User: The target is a polyketide cyclase from an unclassified Frigoribacterium, possibly just one domain of it.

Target sequence: MPLQPVQRNLDLTTSLPPHEVAGRVADFLHELTHRPTTTARTGIVKAGSRLAYRIVGGVMNAGKKRLPMIVSWSITENGSGSGIHLEMKSDEGTYGFATRWHYQAYEQRFTQLERNLQSRFA

Starting minibinder: DEELEKKLVKYFDKQGKKLFDYLVKQGYSDDDIFKEMAKFNLKMAKMFKENYGVDFEGVEELEAFVENN

The predicted pose of the binder on its target:
Amino acid sequence: MPLQPVQRNLDLTTSLPPHEVAGRVADFLHELTHRPTTTARTGIVKAGSRLAYRIVGGVMNAGKKRLPMIVSWSITENGSGSGIHLEMKSDEGTYGFATRWHYQAYEQRFTQLERNLQSRFA
Amino acid sequence: DEELEKKLVKYFDKQGKKLFDYLVKQGYSDDDIFKEMAKFNLKMAKMFKENYGVDFEGVEELEAFVENN
């Protein structure tokens, strides 16, 4: 049975200027990827590990931090500050079977990351 | 090593699909398929460690699951 992509879209607004928003998004991406990241106003990065996810799975607690995903973002200037559009999409590849635990793991992780990102603009 | 990880993912998926398709063909329940695939995951983790030195955080949790199911 083919896996269906799990995706989360987030739209935020803030009074902060775009360059400061880019810095906070970069901090979020750094914590997610454990790598130096860009302060570009738009981009795409990968996070997690397809191998670790397969071995320990989405149902093992240790595997949830390693869920493979693609994250894209764009930051726009508006009259009162900035807008942020961010997308997170599952990136497990051609993994051979899906379970409710697979989709649940991604939904839980994406909700956690969404809350984390929102907190940086509170 | 990113190239090694890609090769191991490809190997895992190929062998895992063979087992999964076999279990489906034999009429295993979804729960029993999941349990058998967990045993396969543990076998792969041990083989990858022994042959390539790749360690996985959480293998102990996986091993406990297999022993209890």
């Amino acid at each position: 049975m083919p896996l269906q992509p799990v995706q989360r879209n987030l739209d935020l607004t803030t009074s902060l200027p775009p360059h400061e928003v880019a810095g906070r998004v970069a901090d979020f991406l750094h914590e997610l990827t454990h790598r130096p990241t860009t302060t570009a106003r738009t981009g795409i990065v990968k996070a997690g590990s397809r191998l670790a996810y397969r071995i320990v799975g989405g149902v093992m607690n240790a595997g949830k931090k390693r869920l493979p995903m693609i994250v894209s973002w764009s930051i726009t200037e508006n009259g009162s500050g900035s807008g942020i559009h961010l997308e997170m999409k599952s990136d497990e590849g051609t993994y051979g079977f899906a379970t409710r635990w697979h989709y649940q793991a991604y939904e839980q992780r994406f909700t956690q990351l969404e809350r984390n990102l929102q907190s940086r603009f509170a | 090593d990113e190239e090694l990880e890609k090769k191991l993912v490809k190997y895992f998926d190929k062998q895992g699909k063979k087992l999964f398709d076999y279990l489906v063909k034999q009429g295993y329940s979804d729960d029993d398929i999941f349990k058998e695939m967990a045993k396969f995951n543990l076998k792969m983790a041990k083989m990858f460690k022994e042959n390539y030195g790749v360690d996985f955080e959480g293998v102990e949790e996986l091993e406990a699951f297999v022993e209890n199911n």

Expert: All structures here are computed, and every verdict on binding comes from those models rather than from measurement.

User: In the binder's first helix, Glu5 hydrogen-bonds to target Ser49 and the Leu51 backbone, and both Glu5 and Leu8 rest against Leu51. Glu5 to Phe with Leu8 to Tyr: good idea or bad idea?

Expert: Bad idea; predicted binding drops sharply, so the starting design remains the parent sequence. No reliable pose emerges. Two bulky rings may crowd target Leu51, and Phe cannot make the glutamate's hydrogen bonds.

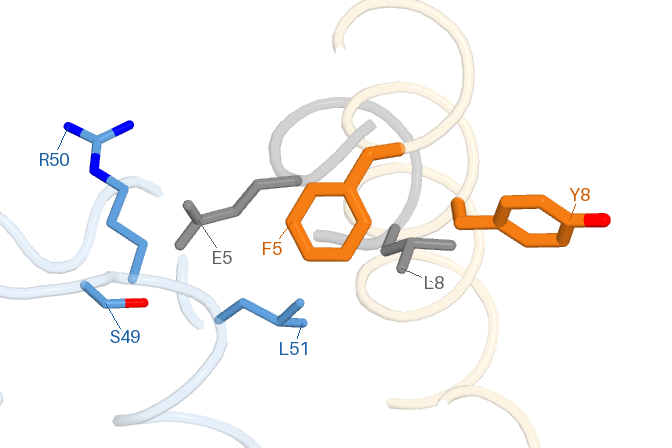
Glu5 to Phe and Leu8 to Tyr, overlaid on the earlier pose near target Ser49, Arg50 and Leu51, with old side chains gray, new ones orange and target residues blue. In every panel, a dashed line is a polar contact in that particular model; the text counts only contacts that most of the models share.

User: Binder Asp13 forms a salt bridge with target Arg54, while Glu61, in the third helix, meets target Met60 and Asn61. Would Leu8 to Ile, Asp13 to Glu and Glu61 to Ala make the binder better?

Expert: Probably not; it looks far worse, and the model cannot place it with confidence. Even conservative swaps alter shape and reach, and alanine removes most of a contacting side chain, but the three effects cannot be separated.

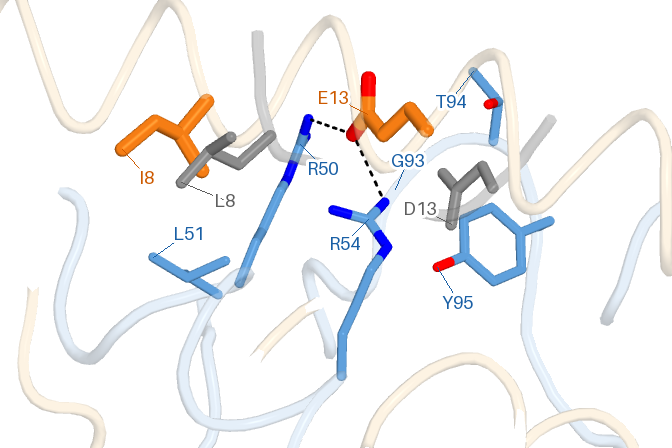
Asp13 to Glu and Leu8 to Ile near target Arg50, Leu51, Arg54 and Tyr95.

User: Binder Phe12 lies against target Arg54 and Ile55, Asp21 has no steady contact, and loop residue Glu57 grazes target Val56 and Ala62. Should Phe12 to Tyr, Asp21 to Lys and Glu57 to Ala be avoided?

Expert: As a set, yes; predicted binding falls steeply. With no dependable pose, contacts cannot show which swap is responsible.

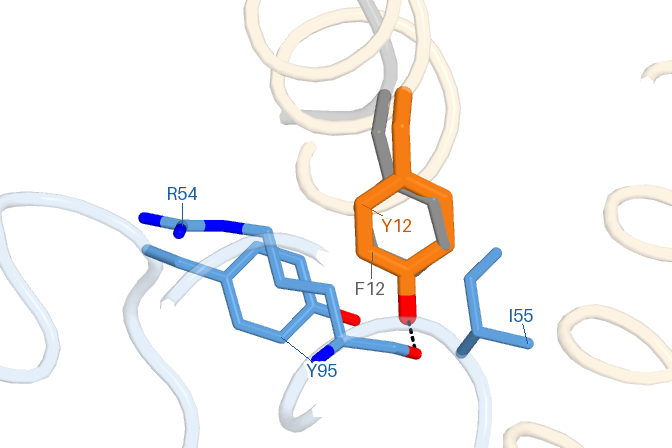
Phe12 to Tyr near target Arg54, Ile55 and Tyr95.

User: Lys17, in the binder's first helix, makes no lasting target contact. Is Lys17 to Leu harmful or helpful?

Expert: Harmful, the prediction suggests. Leucine only brushes target Phe97, and binder Asp30 gains a salt bridge to target Arg100. The contacts don't explain the decline, though a largely exposed position may suit lysine better.

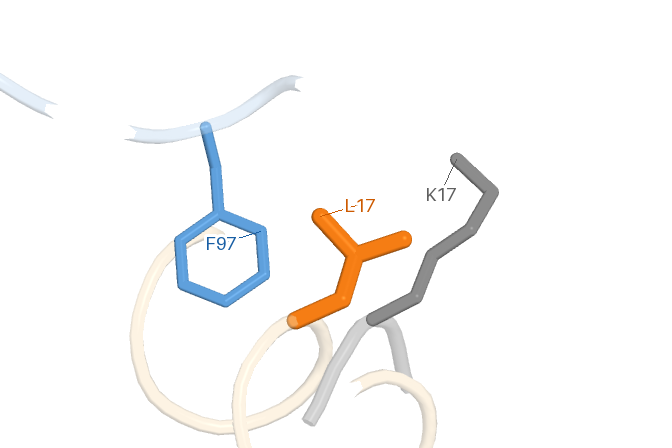
Lys17 to Leu beside target Phe97.

User: Binder Val9 touches target Arg50, Leu51 and Arg54, and Phe20 touches target Phe97. With Val9 to Glu, Phe12 to Tyr and Phe20 to Tyr, does the binder hold on any differently?

Expert: Yes, it is predicted to hold on better, and this becomes the parent sequence. Glu9 forms salt bridges with target Arg50 and Arg54. Tyr12 keeps its packing, hydrogen-bonds to the target's Arg54 backbone and reaches Phe97, which Tyr20 also touches. Binder Glu5 loses its backbone hydrogen bond, and Ala45 eases off target Ile55. An acid between two arginines and an added hydrogen bond plausibly help, though no swap earns the credit alone.

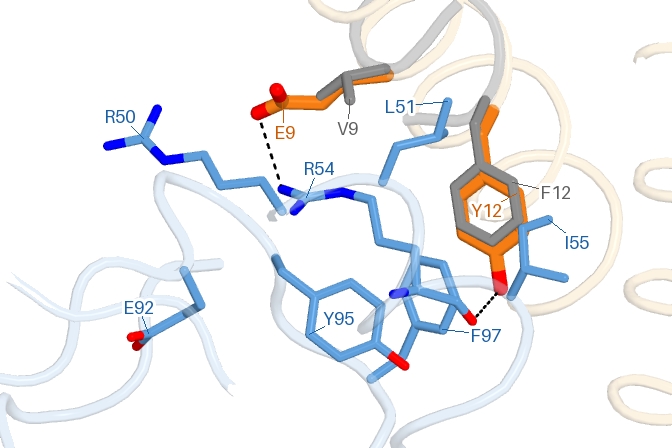
Val9 to Glu and Phe12 to Tyr near target Arg50, Leu51, Arg54, Ile55 and Phe97.

User: Given those contacts at binder position 12, does Tyr12 to Gln weaken the hold?

Expert: Yes, the predicted hold is greatly reduced, with no trustworthy pose. Glutamine can hydrogen-bond, but it probably cannot replace the ring's broad packing against target Arg54, Ile55 and Phe97.

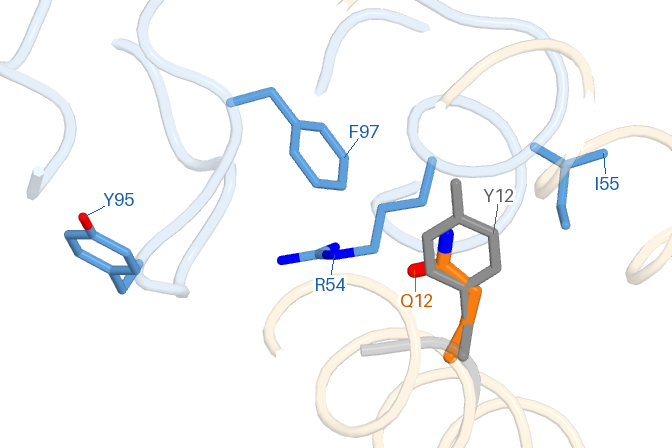
Tyr12 to Gln near target Arg54, Ile55, Tyr95 and Phe97.

User: Phe34, in the binder's second helix, sits against target Val59 and Trp101, while Asp21 remains clear of the target. Asp21 to Asn with Phe34 to Lys: good idea or bad?

Expert: Neither, really. Predicted binding holds steady, and the parent sequence stays. Asn21 makes no steady contact, and binder Asp30 pairs with target Arg100. Lys34 keeps both of the ring's partners, presumably through its long hydrocarbon stem.

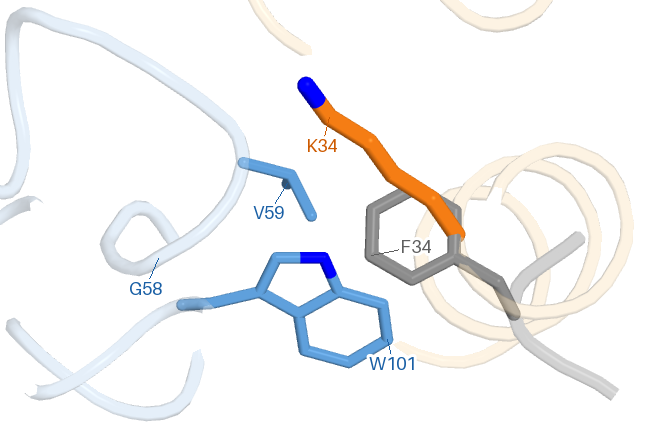
Phe34 to Lys near target Gly58, Val59 and Trp101.

User: Binder Met44 and Ala45 skim target Ile55, and loop residue Gly58 skims target Val56, Met60 and Ala62. Would Met44 to Tyr, Ala45 to Phe and Gly58 to Trp improve things?

Expert: Probably not; the design looks much worse and has no convincing pose. Three large rings may overfill the space or disturb the binder's fold.

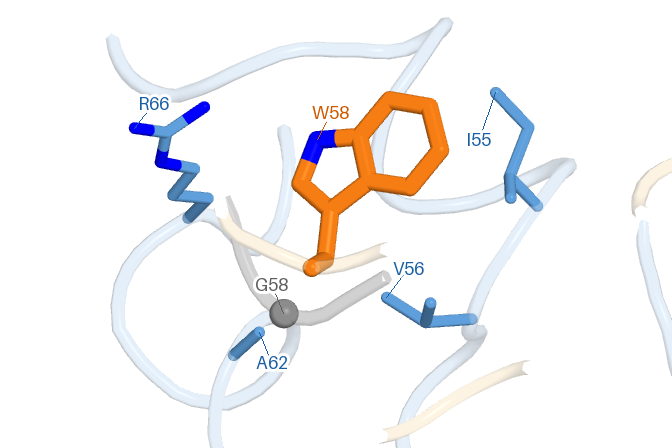
Gly58 to Trp near target Ile55, Val56, Ala62 and Arg66.

User: The parent sequence still has Phe34 against target Val59 and Trp101. Should Phe34 to Lys on its own be avoided?

Expert: No, it boosts predicted binding and is carried forward. Lys34 keeps both contacts. Binder Tyr20 adds packing on target Thr99 and a hydrogen bond to the Arg100 backbone, while binder Glu9 gains target Leu51 but loses its Arg54 salt bridge. The flexible lysine may let the helices settle differently. Contacts don't reveal why the version with Asn21 was merely neutral.

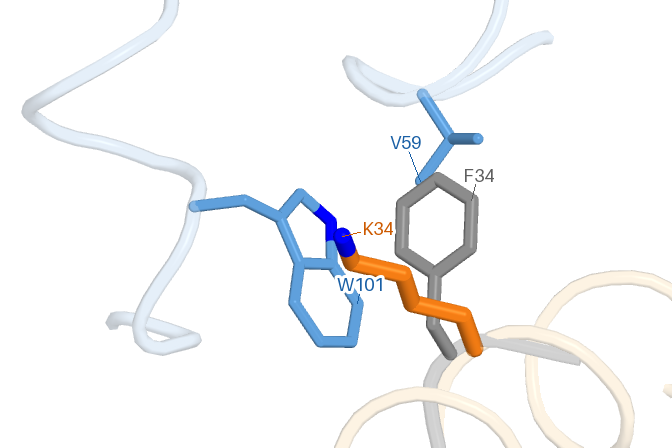
Phe34 to Lys beside target Val59 and Trp101, with the old binder overlaid on the new pose.

User: Binder Glu5 touches target Leu51, Tyr12 bonds to the target's Arg54 backbone, and Lys17 now leans on target Phe97. Are Glu5 to Arg, Tyr12 to Lys and Lys17 to Glu harmful or helpful?

Expert: Very harmful, by prediction, and the pose is uncertain. Losing the ring at 12 is a likely cause, as with glutamine, and the new positive charges may be repelled by target Arg50 and Arg54.

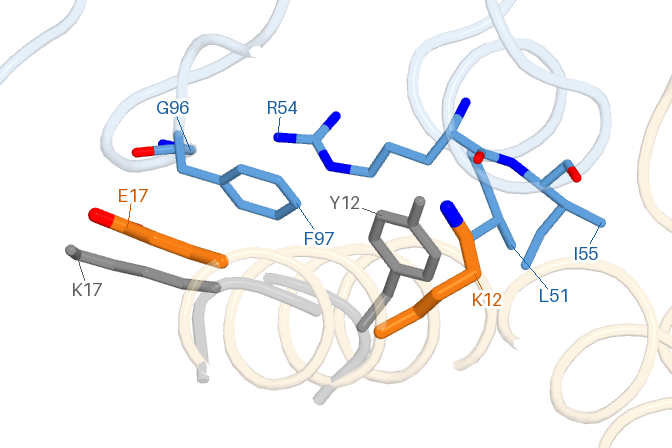
Tyr12 to Lys and Lys17 to Glu, overlaid on the earlier pose near target Arg54, Ile55 and Phe97.

User: Binder Ala45 only grazes target Ile55. Does Ala45 to Ser change the hold?

Expert: Yes, the modelled binder loses some hold. Serine grazes Ile55 too, but binder Tyr20 loses target Arg100 and Trp101, and Glu9 trades target Leu51 for the Arg54 salt bridge. Serine is more polar and less suited to helices, which may unsettle the fit.

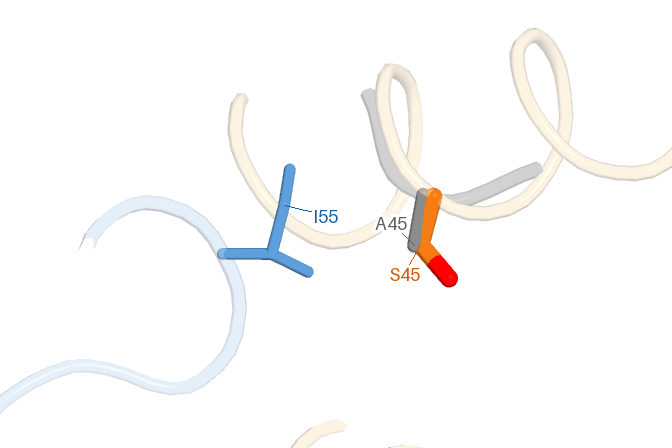
Ala45 to Ser beside target Ile55.

User: Binder Gln15 has no steady partner, and Lys17 rests on target Phe97. Do Gln15 to Glu and Lys17 to Leu reduce the hold?

Expert: Yes, the expected hold is weaker. Glu15 finds no partner, and Leu17 still meets Phe97. However, binder Tyr20 again loses target Arg100 and Trp101, and Glu61 loses its hydrogen bond to the target's Asn61 backbone. Leucine at 17 also hurt alone, making it the likelier cause.

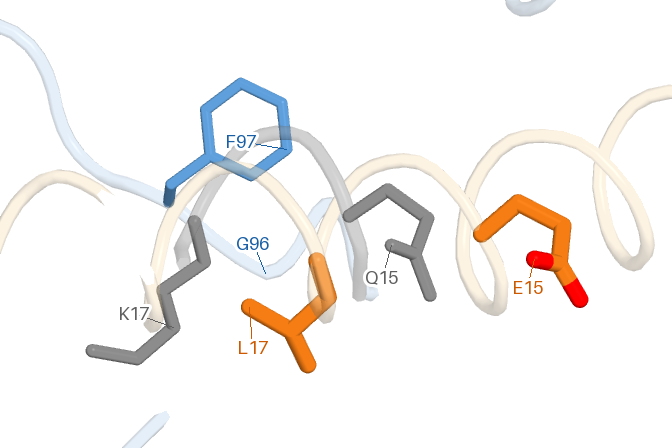
Lys17 to Leu and Gln15 to Glu near target Gly96 and Phe97.

User: Binder Tyr20 spans target Phe97, Thr99, Arg100 and Trp101, Ala45 borders target Ile55, and Glu61 bonds to the target backbone at Asn61 and Ala62. Tyr20 to Pro, Ala45 to Gly and Glu61 to Thr: good idea or bad?

Expert: Bad idea; computed binding drops. Pro20 retains only target Phe97, Gly45 still skims Ile55, and Thr61 just brushes Met60. Binder Glu9 regains both salt bridges, but that apparently cannot offset the lost contacts. Proline and glycine also tend to destabilize helices.

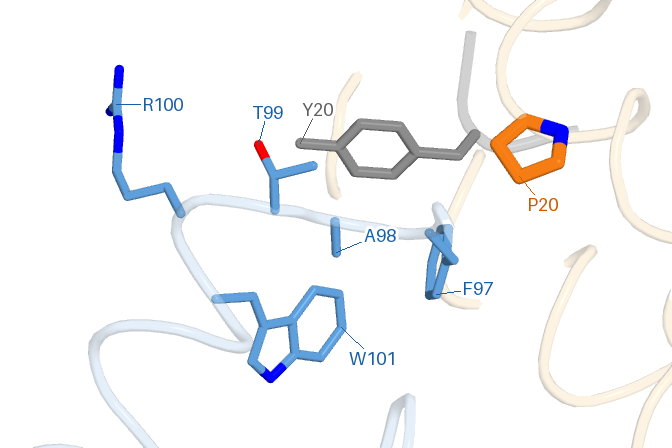
Tyr20 to Pro beside the target stretch from Phe97 to Trp101.

User: Binder Lys17 neighbors the ring of target Phe97. Would Lys17 to Tyr make the binder better?

Expert: Probably not; it looks worse. Tyr17 keeps Phe97 and hydrogen-bonds to the target's Gly96 backbone, but binder Tyr20 loses target Thr99 and Arg100, and Glu9 shifts from target Leu51 to the Arg54 salt bridge. The local gain may come at the expense of the wider fit.

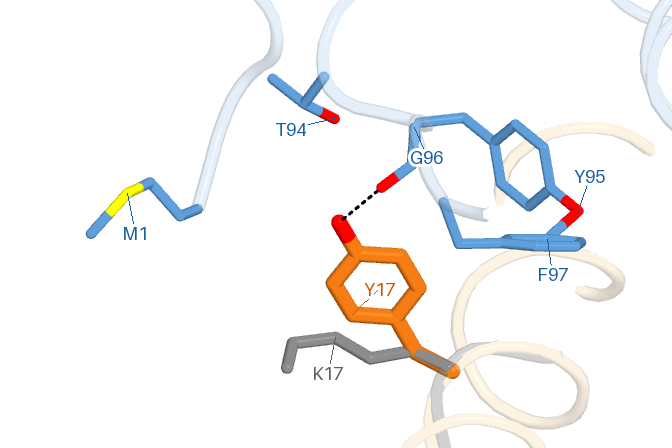
Lys17 to Tyr near target Tyr95, Gly96 and Phe97, with the old binder overlaid on the new pose.

User: Binder Glu5 touches target Leu51, and Tyr20 bonds to the target's Arg100 backbone. Should Glu5 to Asp with Tyr20 to Phe be avoided?

Expert: Not necessarily; it is predicted to be neutral, and is not carried forward. Asp5 still reaches Leu51. Phe20 keeps target Phe97 and Thr99 but loses Trp101 and the hydrogen bond, while binder Asp13 gains target Tyr95 and Met37 leaves Trp101. The ring at 20 may therefore matter more than its hydroxyl.

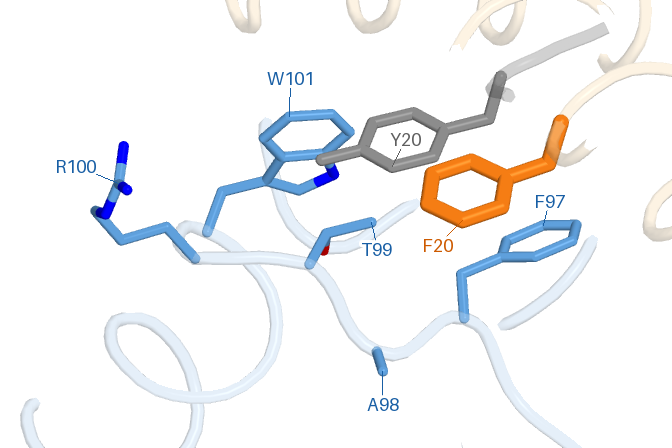
Tyr20 to Phe near target Phe97, Thr99, Arg100 and Trp101.

User: Asp30, in the binder's second helix, forms a salt bridge with target Arg100, and loop residue Phe56 covers target Leu51, Ala52 and Ile55. Are Asp30 to His and Phe56 to Gln harmful or helpful?

Expert: Harmful, according to the model. His30 hydrogen-bonds to Arg100 and touches target Trp101, but binder Tyr20 loses both. Gln56 and Glu9 leave target Leu51, although binder Phe48 picks it up. Polar glutamine probably suits that greasy patch poorly, though either swap could be responsible.

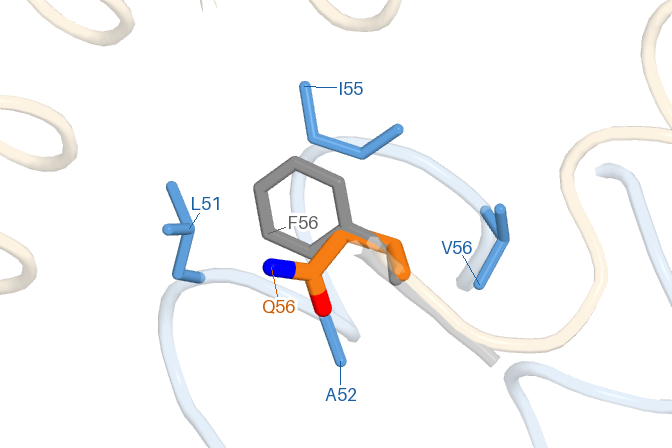
Phe56 to Gln near target Leu51, Ala52, Ile55 and Val56.

User: Binder Asp30 pairs with target Arg100, while Met47, in the same helix, has no steady target contact. With Asp30 to Glu and Met47 to Leu, does the hold change?

Expert: Yes, it is predicted to be firmer, and both swaps are kept. Glu30 gives up the salt bridge and lies against target Trp101, while Leu47 stays off the target. Glutamate's longer stem may pack better, or leucine may steady the binder itself.

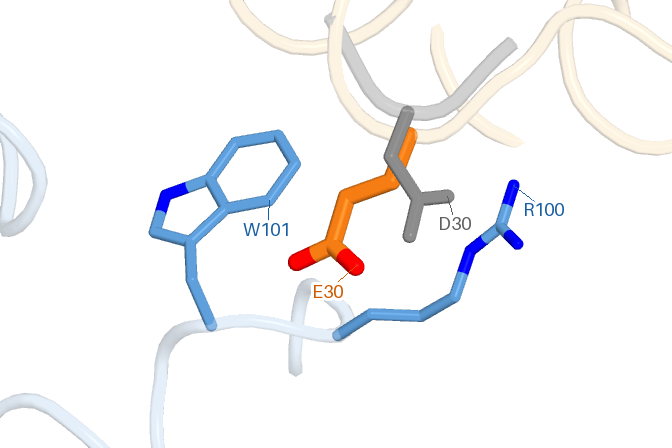
Asp30 to Glu beside target Arg100 and Trp101.

User: Which design is best overall?

Expert: That one, which is predicted to bind far better than the start, with a confidently modelled interface. It carries Val9 to Glu, Phe12 to Tyr, Phe20 to Tyr, Asp30 to Glu, Phe34 to Lys and Met47 to Leu.

Final sequence: DEELEKKLEKYYDKQGKKLYDYLVKQGYSEDDIKKEMAKFNLKMAKLFKENYGVDFEGVEELEAFVENN

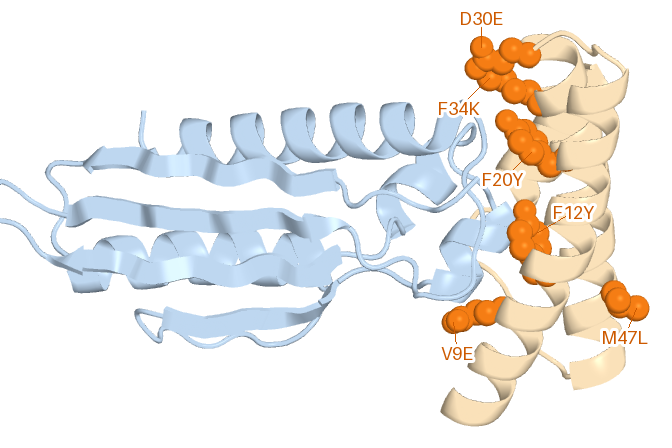
The whole final complex, with the target pale blue, the binder pale orange and side chains that differ from the start as orange spheres.

User: What does this target want from a binder?

Expert: The predictions favor nonpolar cover for target Leu51 and Ile55, supplied by binder Leu8, Phe48 and Phe56, and an aromatic ring at 12. Acids at binder positions 9 and 13 suit the area around target Arg50 and Arg54, although extra salt bridges do not reliably help. Binder Tyr12, Asn41 and Glu61 provide hydrogen bonds to the target backbone, and Leu62 and Phe65 cover target Met60.

Around target Phe97 to Trp101, the models favor lysine at binder position 17, a ring at 20 and long side chains such as Glu30 and Lys34 against the tryptophan. They argue against losing the ring at 12, putting leucine or tyrosine at 17, or replacing Ala45. With less certainty, because those swaps came in groups, they also discourage bulky rings at 5, 8, 44 and 58, proline at 20 and a polar residue at 56.